# Refining a minibinder against a BON domain-containing protein

The starting design is a helical minibinder of 93 residues that sits mainly against one helix of its target, a BON domain-containing protein from Planctomycetota. All structures and outcomes described here are computed predictions, not measurements.

Target sequence: MSKQPASGDQHRAQLALDTSPIYDLHDLSVEHLGEALLITGRVSSFYHKQLVQEIVRTVVKGAKVVNSVDVG

Starting design: SEAAREIMRLQRELVEAAEAGDVERFLEIFRRAVDLARRALPSKPPEKREELESFARDDEDLGERARDYLENALEDKEEFIQFFEELAEILAQ

The two are predicted to dock like this:
């Protein structure tokens, strides 16, 4: 069977961002994009943009992440 | 602060390793950056600890994380440098 993100993976990633102690991460969206998780939205710093990716990979091991979060 | 200066020195070494294609050195320096942040956690007020915890975590996927940062250093050097400048600001507080 080929590996593909399960629907639970998107939910776990979204929940992790929504419940993060870092408030800046609470208005982001996670969607499936093929075998990757696409993350969109806006954060206030490049530090937070990179942390989004770190957090998602913590809860979804092996995930391919497309980080399309804007900084601004 | 000494931690903020050290993280900026490590950032320069990371860029140099990335430009040299020296993956092994990049991973070694990245681990040192994570260790520095982790050792700083106990001295930070709670809100700064929350800002640092994801980067500072001690977990088994360090190599995969480091390769992520390596790709960023090669593909968007300005974002890479900005990340470490902002990390340094957190460490200085």
């Amino acid at each position: 069977m080929s590996k593909q993100p399960a629907s639970g993976d998107q939910h776990r990633a979204q929940l992790a961002l929504d419940t993060s102690p870092i408030y800046d991460l609470h208005d982001l969206s996670v969607e499936h994009l093929g075998e990757a998780l696409l993350i969109t939205g806006r954060v206030s710093s490049f530090y937070h943009k990179q942390l989004v990716q770190e957090i998602v990979r913590t809860v979804v091991k092996g995930a391919k992440v497309v980080n399309s979060v804007d900084v601004g | 602060s000494e931690a903020a200066r050290e993280i900026m020195r490590l950032q320069r070494e990371l860029v140099e390793a990335a430009e040299a294609g020296d993956v092994e050195r990049f991973l070694e320096i990245f681990r040192r950056a994570v260790d520095l942040a982790r050792r700083a956690l106990p001295s930070k007020p709670p809100e700064k600890r929350e800002e640092l915890e994801s980067f500072a975590r001690d977990d088994e996927d360090l190599g995969e994380r480091a390769r992520d940062y390596l790709e960023n250093a090669l593909e968007d050097k300005e974002e890479f440098i900005q990340f470490f400048e902002e990390l340094a600001e957190i460490l200085a507080q």

The binder's helix 5 covers target Phe46 and Tyr47, with Glu86 hydrogen bonding to their backbone. Helix 4 meets a polar stretch, where Arg65 pairs with target Glu54 and Asp68 with target Arg57. Helix 3 and the following loop add further contacts.

Each mutant is compared with the current lead, initially the starting design. Residues belong to the binder unless marked as the target's.

## 1. Leu52Thr + Phe55Arg + Arg65Glu

Leu52 and Phe55 on helix 3 graze target Tyr47, while Arg65 forms a salt bridge with target Glu54. In predicted affinity, this mutant comes out far behind the current lead.

It cannot be placed reliably on the target. Glu65 may repel target Glu54, although the other swaps could contribute.

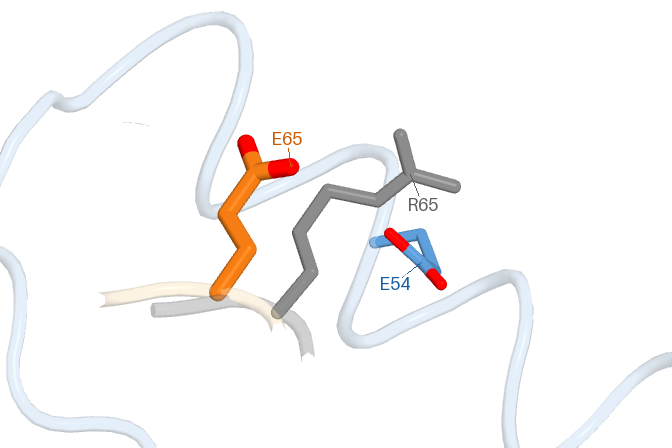
Arg65Glu beside target Glu54, overlaid on the earlier pose, with the old side chain gray, the new one orange and the target blue. These views use one predicted model apiece and draw its polar contacts as dashes; only those that persist from model to model count as bonds in the text.

## 2. Ser54Phe + Leu62Gly

Ser54 on helix 3 brushes target Leu51 and Ile55, and loop residue Leu62 makes no lasting contact. With these swaps, predicted affinity rises sharply.

Phe54 packs against target Glu54 and Ile55, and neighboring Phe55 settles onto target Tyr47. The new ring probably covers a hydrophobic patch that serine leaves exposed, though Gly62, still off the interface, could help by relaxing the loop. Both swaps are carried forward in the new lead.

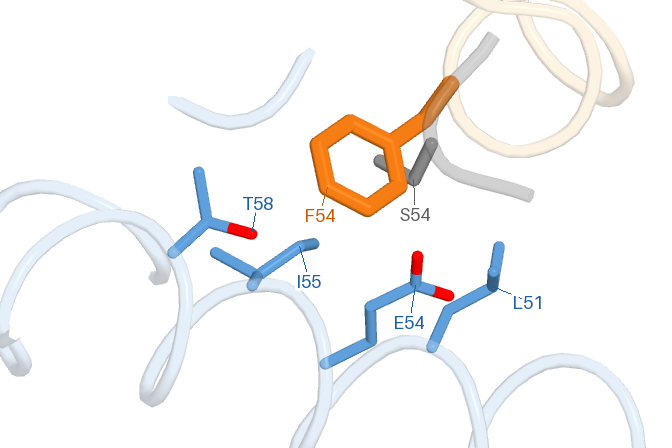
Ser54Phe with target Leu51, Glu54, Ile55 and Thr58.

## 3. Glu51Lys + Leu52Met + Arg65Asn

Glu51 on helix 3 hydrogen bonds to target His48 and, through its backbone, to target Tyr47, which Leu52 grazes. Arg65 pairs with target Glu54. The mutant's modelled binding proves far inferior to the lead's.

No dependable bound arrangement emerges. Asparagine cannot keep the salt bridge, and reversing the charge at position 51 may add to the cost.

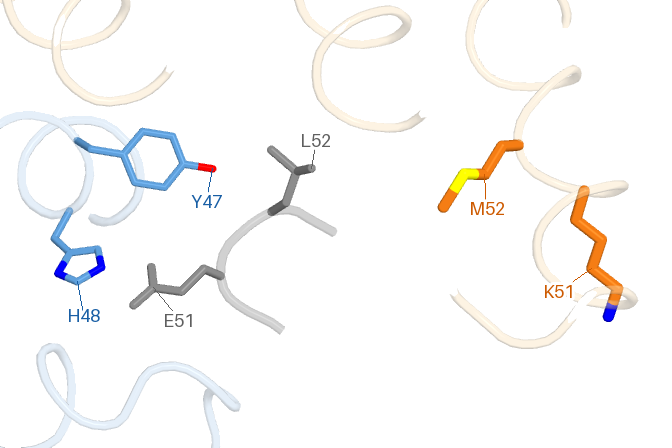
Glu51Lys + Leu52Met near target Tyr47 and His48, overlaid on the earlier pose.

## 4. Ala3Asp + Phe54Leu + Asp68Glu

Ala3 on helix 1 lies off the interface, Phe54 rests on target Glu54 and Ile55, and Asp68 pairs with target Arg57. The mutant shows greatly reduced predicted binding.

Asp3 makes no contact, and Glu68 keeps the salt bridge while adding a hydrogen bond to target Gln53. Leu54 packs against target Leu51 and Ile55, but may cover the patch less well than a broad ring.

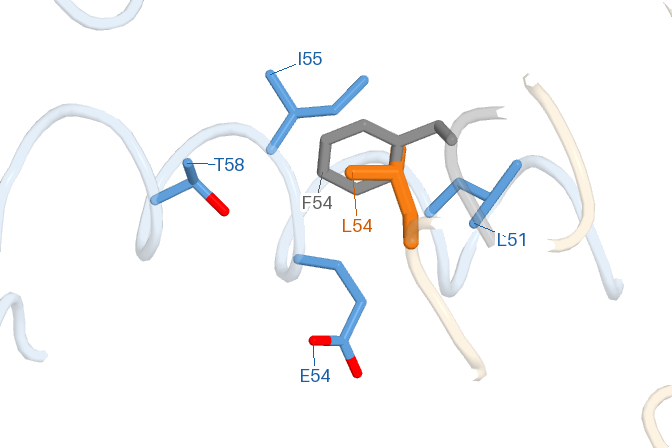
Phe54Leu with target Leu51, Glu54, Ile55 and Thr58.

## 5. Glu51Gly + Glu71Gln + Asn72Ser

Glu51 bonds to target Tyr47 and His48. On helix 4, Glu71 has no steady partner and Asn72 hydrogen bonds to target Gln50. These swaps are predicted to make the binder less potent.

Ser72 bonds to target Gln50 and Gln53, and Gln71 grazes target Arg57. Gly51 keeps the backbone bond but loses target His48, while Phe55 no longer packs against target Tyr47. Glycine's flexibility may loosen helix 3.

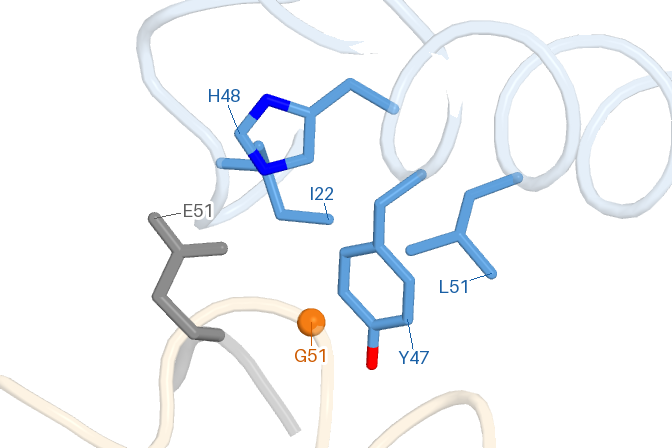
Glu51Gly with target Ile22, Tyr47, His48 and Leu51.

## 6. Glu51Phe + Arg65His + Leu87Phe

Glu51 and helix 5's Leu87 both touch target Tyr47, and Arg65 pairs with target Glu54. The predicted change in binding is a large decrease.

The mutant finds no convincing position. Histidine, shorter and mostly neutral, probably replaces arginine poorly, and two added rings may crowd target Tyr47.

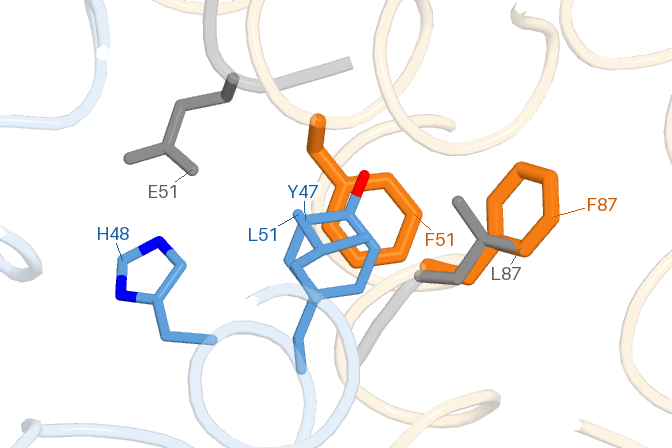
Glu51Phe + Leu87Phe near target Tyr47, His48 and Leu51, overlaid on the earlier pose.

## 7. Glu51Trp + Leu87Tyr

Glu51 hydrogen bonds to target Tyr47 and His48, and Leu87 lies against that same tyrosine. The mutant's computed affinity trails the lead's by a wide margin.

Its placement is uncertain even with Arg65 intact, suggesting that at least one of these positions cannot accommodate a large aromatic.

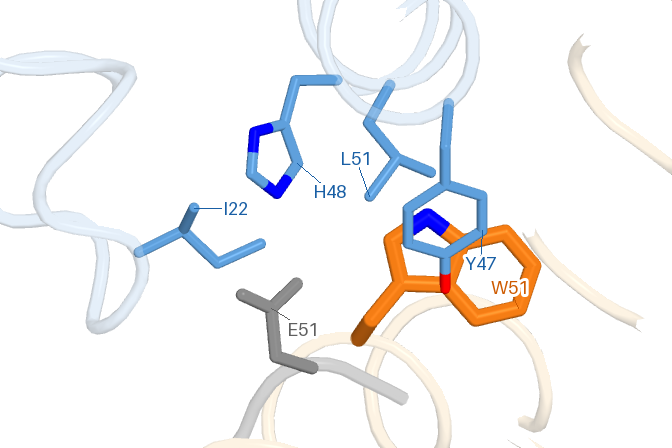
Glu51Trp near target Ile22, Tyr47, His48 and Leu51, overlaid on the earlier pose.

## 8. Phe54Tyr + Arg57Ser + Asn72Gln

Phe54 covers target Glu54 and Ile55, the binder's loop residue Arg57 bonds to target Glu54 and Thr58, and Asn72 bonds to target Gln50. With these swaps, predicted affinity falls steeply.

Tyr54 packs against target Ile22, Leu51 and Ile55, but Ser57 and Gln72 have no steady partners. The lost polar contacts are a likely cause, perhaps along with the ring's altered seating.

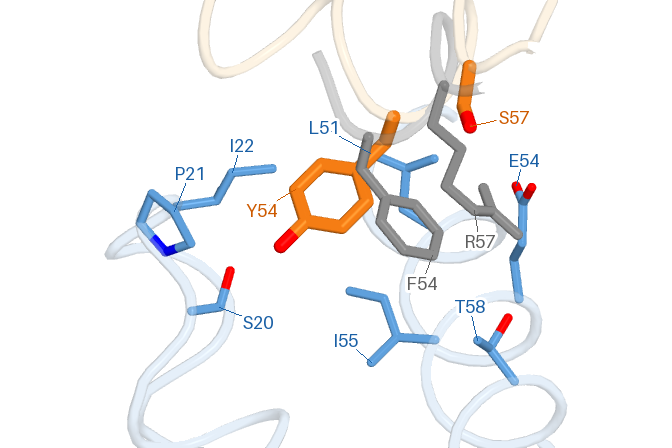
Phe54Tyr + Arg57Ser with target Ile22, Leu51, Glu54, Ile55 and Thr58.

## 9. Asp68Ser + Glu86Tyr

Asp68 pairs with target Arg57, while Glu86 hydrogen bonds to the backbone of target Phe46 and Tyr47. Modelled binding is inferior to the lead's.

Ser68 trades the salt bridge for a hydrogen bond. Tyr86 packs against target Ser45, Tyr47 and His48 without the backbone bonds. A carboxylate probably suits this spot because the first turn of a helix exposes backbone NH groups.

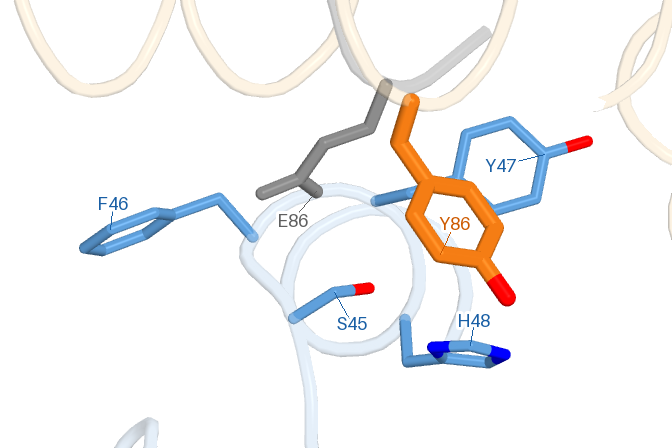
Glu86Tyr with target Ser45, Phe46, Tyr47 and His48.

## 10. Phe54Gly + Asp68Glu + Asn72Gln

Phe54 lies on target Glu54 and Ile55, Asp68 pairs with target Arg57, and Asn72 bonds to target Gln50. The mutant shows much weaker predicted binding.

Glu68 retains the salt bridge, but Gly54 hardly reaches the target and Gln72 loses its bond. Removing the ring probably uncovers the hydrophobic patch.

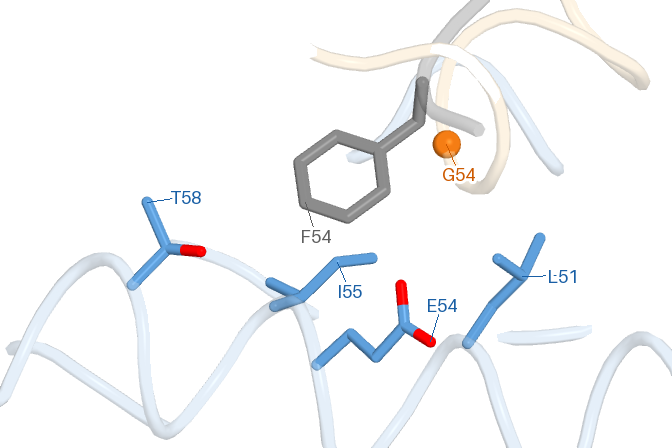
Phe54Gly with target Leu51, Glu54, Ile55 and Thr58.

## 11. Ala37Leu + Arg57Lys + Asp68Met

Ala37 on helix 2 is off the interface. Binder Arg57 bonds to target Glu54 and Thr58, and Asp68 pairs with target Arg57. These swaps are predicted to make the binder far more potent.

Met68 packs against target Gln53, Arg57 and Val65. Lys57 keeps only the salt bridge, Leu37 makes no contact, and Glu51 leaves target His48 to lie against target Ile22 and Tyr47. Methionine's nonpolar packing may be worth more than an exposed charge pair, though no swap is tested alone. All three are carried forward in the new lead.

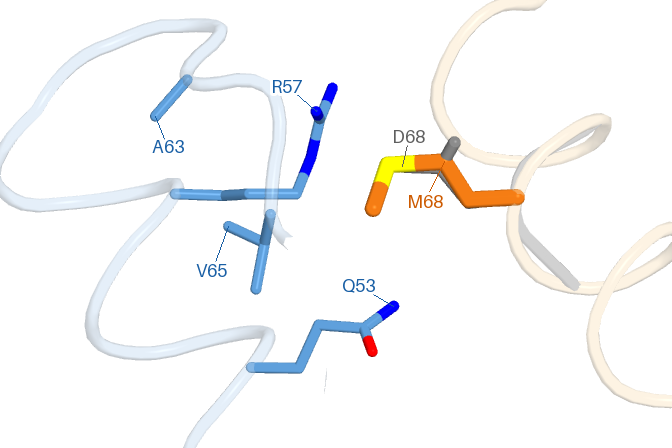
Asp68Met with target Gln53, Arg57, Ala63 and Val65, the old binder overlaid on the new pose.

## 12. Leu52Met + Phe54Val + Phe55Ser

Leu52 grazes target Tyr47. Phe54 now covers target Leu51, Glu54, Ile55 and Thr58, and Phe55 covers target Tyr47, Gln50, Leu51 and Glu54. The computed result is a large loss of binding.

No reliable complex is predicted. The two rings likely form a hydrophobic center that valine and serine are too small to fill.

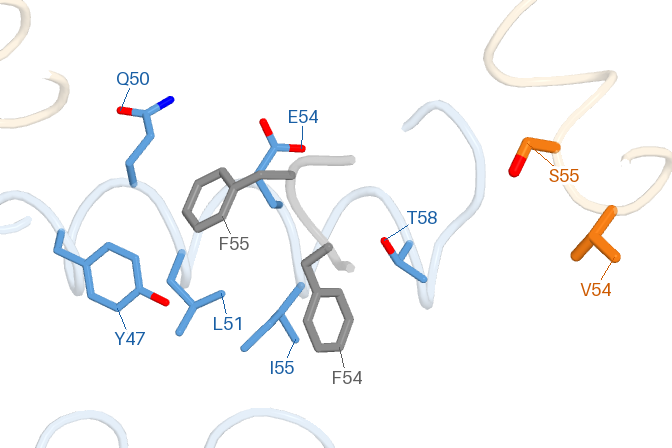
Phe54Val + Phe55Ser near target Tyr47, Leu51, Glu54 and Ile55, overlaid on the earlier pose.

## 13. Gln82Trp + Glu86Asn

On helix 5, Gln82 rests on target Phe46, and Glu86 spans target Ser45 to Tyr47. In predicted affinity, the mutant comes out far behind.

Trp82 still touches target Phe46. Asn86 keeps both backbone bonds but packs only against target Tyr47, and Tyr69 loses a bond to target Gln50. Glutamate's charge and reach may matter, or tryptophan may be too bulky.

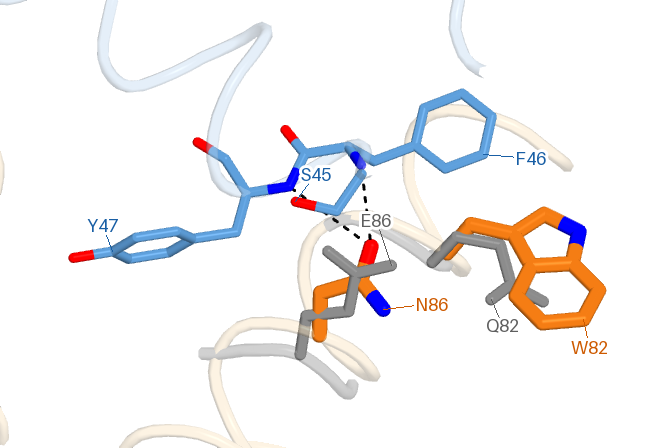
Gln82Trp + Glu86Asn with target Ser45, Phe46 and Tyr47.

## 14. Asp61Ser + Glu64Tyr + Glu79Ile

Loop residue Asp61 pairs with target Arg57, which helix 4's Glu64 brushes. Glu79 on helix 5 touches target Phe46 and pairs with target Lys49. With these swaps, expected affinity drops sharply.

The bound position becomes uncertain, plausibly because two salt bridges on opposite sides of the interface are removed together.

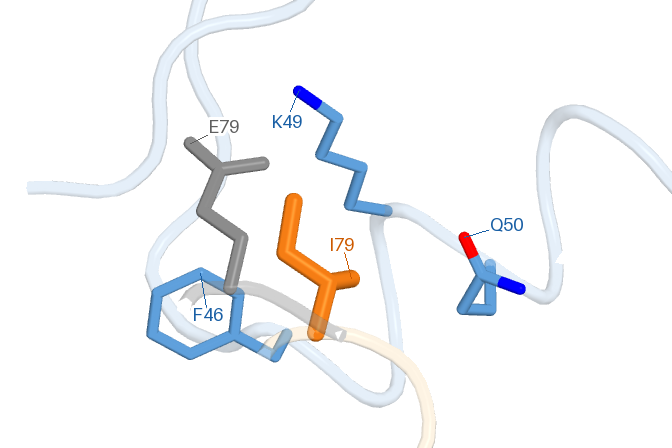
Glu79Ile with target Phe46, Lys49 and Gln50.

## 15. Glu51Ile + Tyr69Leu

Glu51 lies against target Ile22, Tyr47 and Leu51, bonding to the tyrosine. Tyr69 on helix 4 packs against and hydrogen bonds to target Gln50 and Glu54. Modelled binding proves far inferior to the lead's.

There is no trustworthy pose to inspect. Neither new side chain can hydrogen bond, so nonpolar bulk alone seems insufficient at one or both sites.

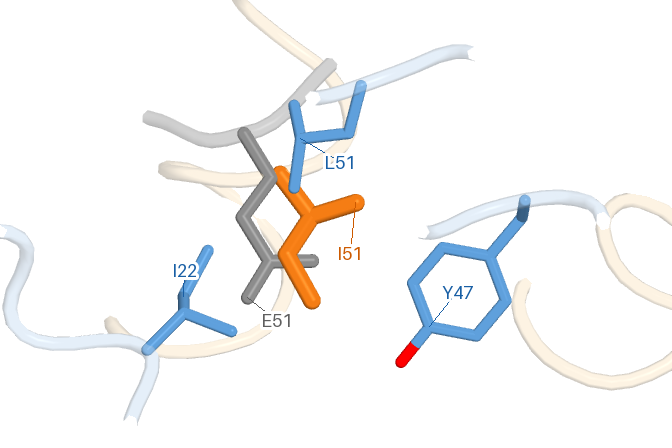
Glu51Ile with target Ile22, Tyr47 and Leu51.

## 16. Lys44Leu + Phe54Trp + Lys57Arg

Loop residue Lys44 is off the interface, Phe54 covers the patch around target Leu51 and Ile55, and Lys57 pairs with target Glu54. The mutant shows greatly reduced predicted binding.

Leu44 makes no contact, Trp54 keeps only target Ile55 and Thr58, and binder Arg57 merely grazes target Thr58. Arginine forms the salt bridge in earlier leads, so the larger ring may be disturbing the fit.

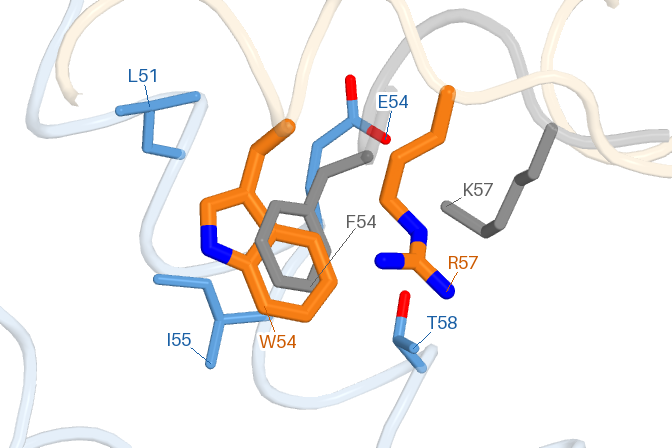
Phe54Trp + Lys57Arg with target Leu51, Glu54, Ile55 and Thr58.

## 17. Tyr69Leu + Asn72Phe + Glu86Gln

Tyr69 bonds to target Gln50 and Glu54, Asn72 now only brushes target Gln50 and Gln53, and Glu86 holds the backbone of target Phe46 and Tyr47. These swaps are predicted to leave the binder far less potent.

Phe72 packs against target Gln50, but Leu69 loses contact and Gln86 retains only target Tyr47. The added packing apparently cannot offset two weakened anchors.

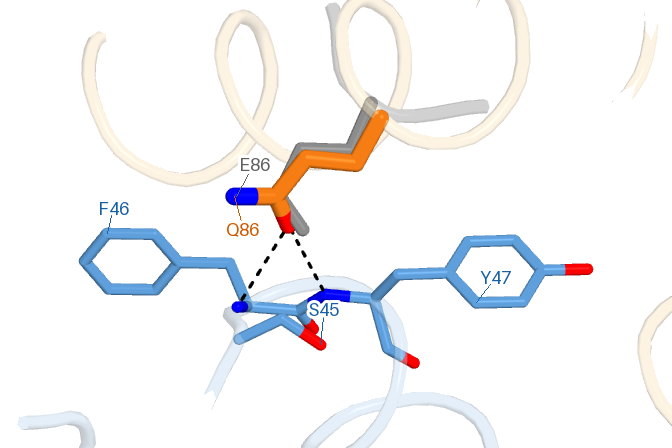
Glu86Gln with target Ser45, Phe46 and Tyr47.

## 18. Glu51Asp + Arg65Lys + Glu79Pro

Glu51 bonds to target Tyr47, Arg65 pairs with target Glu54, and Glu79 pairs with target Lys49. The predicted effect on binding is a large decrease.

The mutant has no well-defined placement. Proline removes a charge and may distort helix 5, while the other swaps keep their charges but shorten their reach.

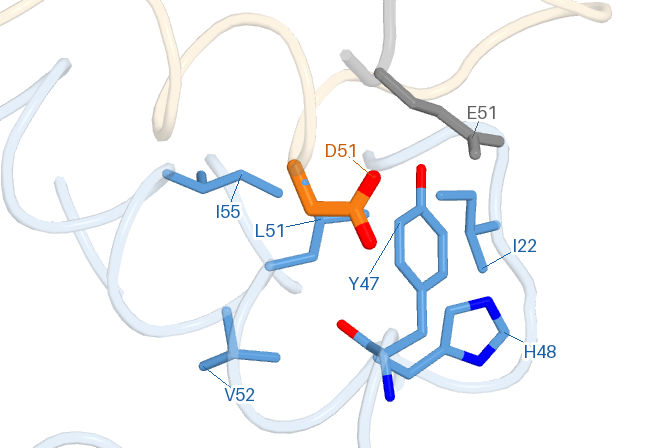
Glu51Asp near target Ile22, Tyr47, His48 and Leu51, overlaid on the earlier pose.

## 19. Glu64Val + Tyr69Ala + Leu87Met

Glu64 brushes target Arg57 and Gly62, Tyr69 holds target Gln50 and Glu54, and Leu87 now only grazes target Tyr47. Computed affinity falls far short of the lead's.

Val64 stays marginal and Met87 packs against target Tyr47, but Ala69 makes no contact and Asp61 loses its salt bridge. Losing the tyrosine is the likeliest cause, consistent with both Tyr69Leu mutants.

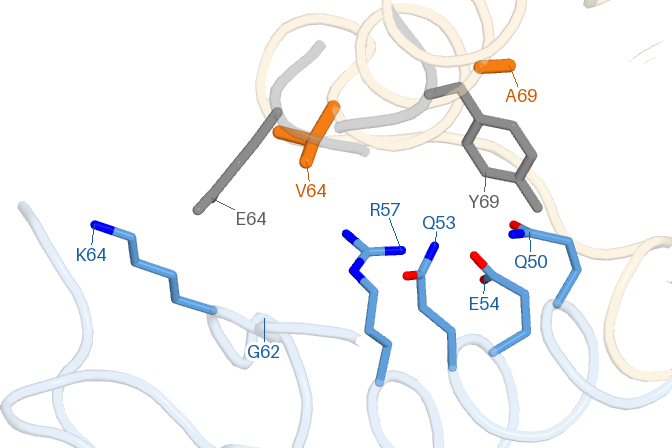
Glu64Val + Tyr69Ala with target Gln50, Gln53, Glu54, Arg57 and Gly62.

## The final design

The best design is mutant 11, which carries Ala37Leu + Ser54Phe + Arg57Lys + Leu62Gly + Asp68Met. It is predicted to bind far better than the starting design, and its interface is modelled with confidence.

Final sequence: SEAAREIMRLQRELVEAAEAGDVERFLEIFRRAVDLLRRALPSKPPEKREELEFFAKDDEDGGERARMYLENALEDKEEFIQFFEELAEILAQ

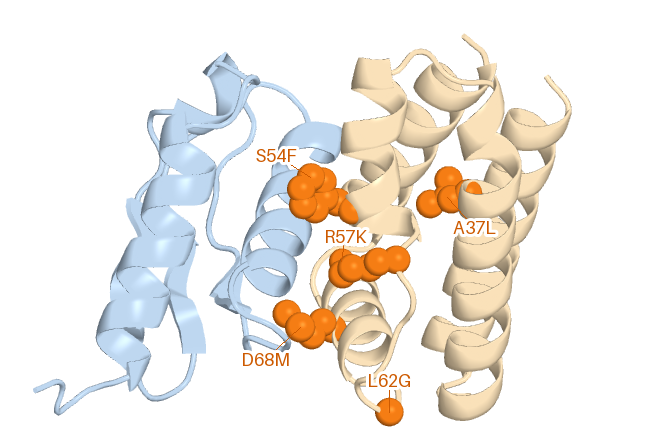
The final complex, with the target pale blue, the binder pale orange and side chains that differ from the start as orange spheres.

## What this target wants

The predictions favor hydrophobic cover along the target helix: phenylalanines at binder positions 54 and 55 over target Tyr47, Leu51 and Ile55, and a flexible nonpolar side chain, here methionine, at 68 reaching target Val65.

They also favor specific polar anchors. Tyr69 bonds to target Gln50 and Glu54, and positive side chains at 57 and 65 flank that same glutamate. Glu51 meets target Tyr47, Glu86 caps the start of the target helix, and Asp61 and Glu79 pair with target Arg57 and Lys49. Gln82, Phe83 and Ile90 complete the packing around target Phe46 and Tyr47.

The predictions disfavor shrinking or enlarging Phe54, crowding target Tyr47 with aromatics at 51 and 87, and replacing Glu51, Arg65, Tyr69, Glu79 or Glu86. Because every mutant combines swaps, each of these preferences remains an inference, best supported where several mutants agree.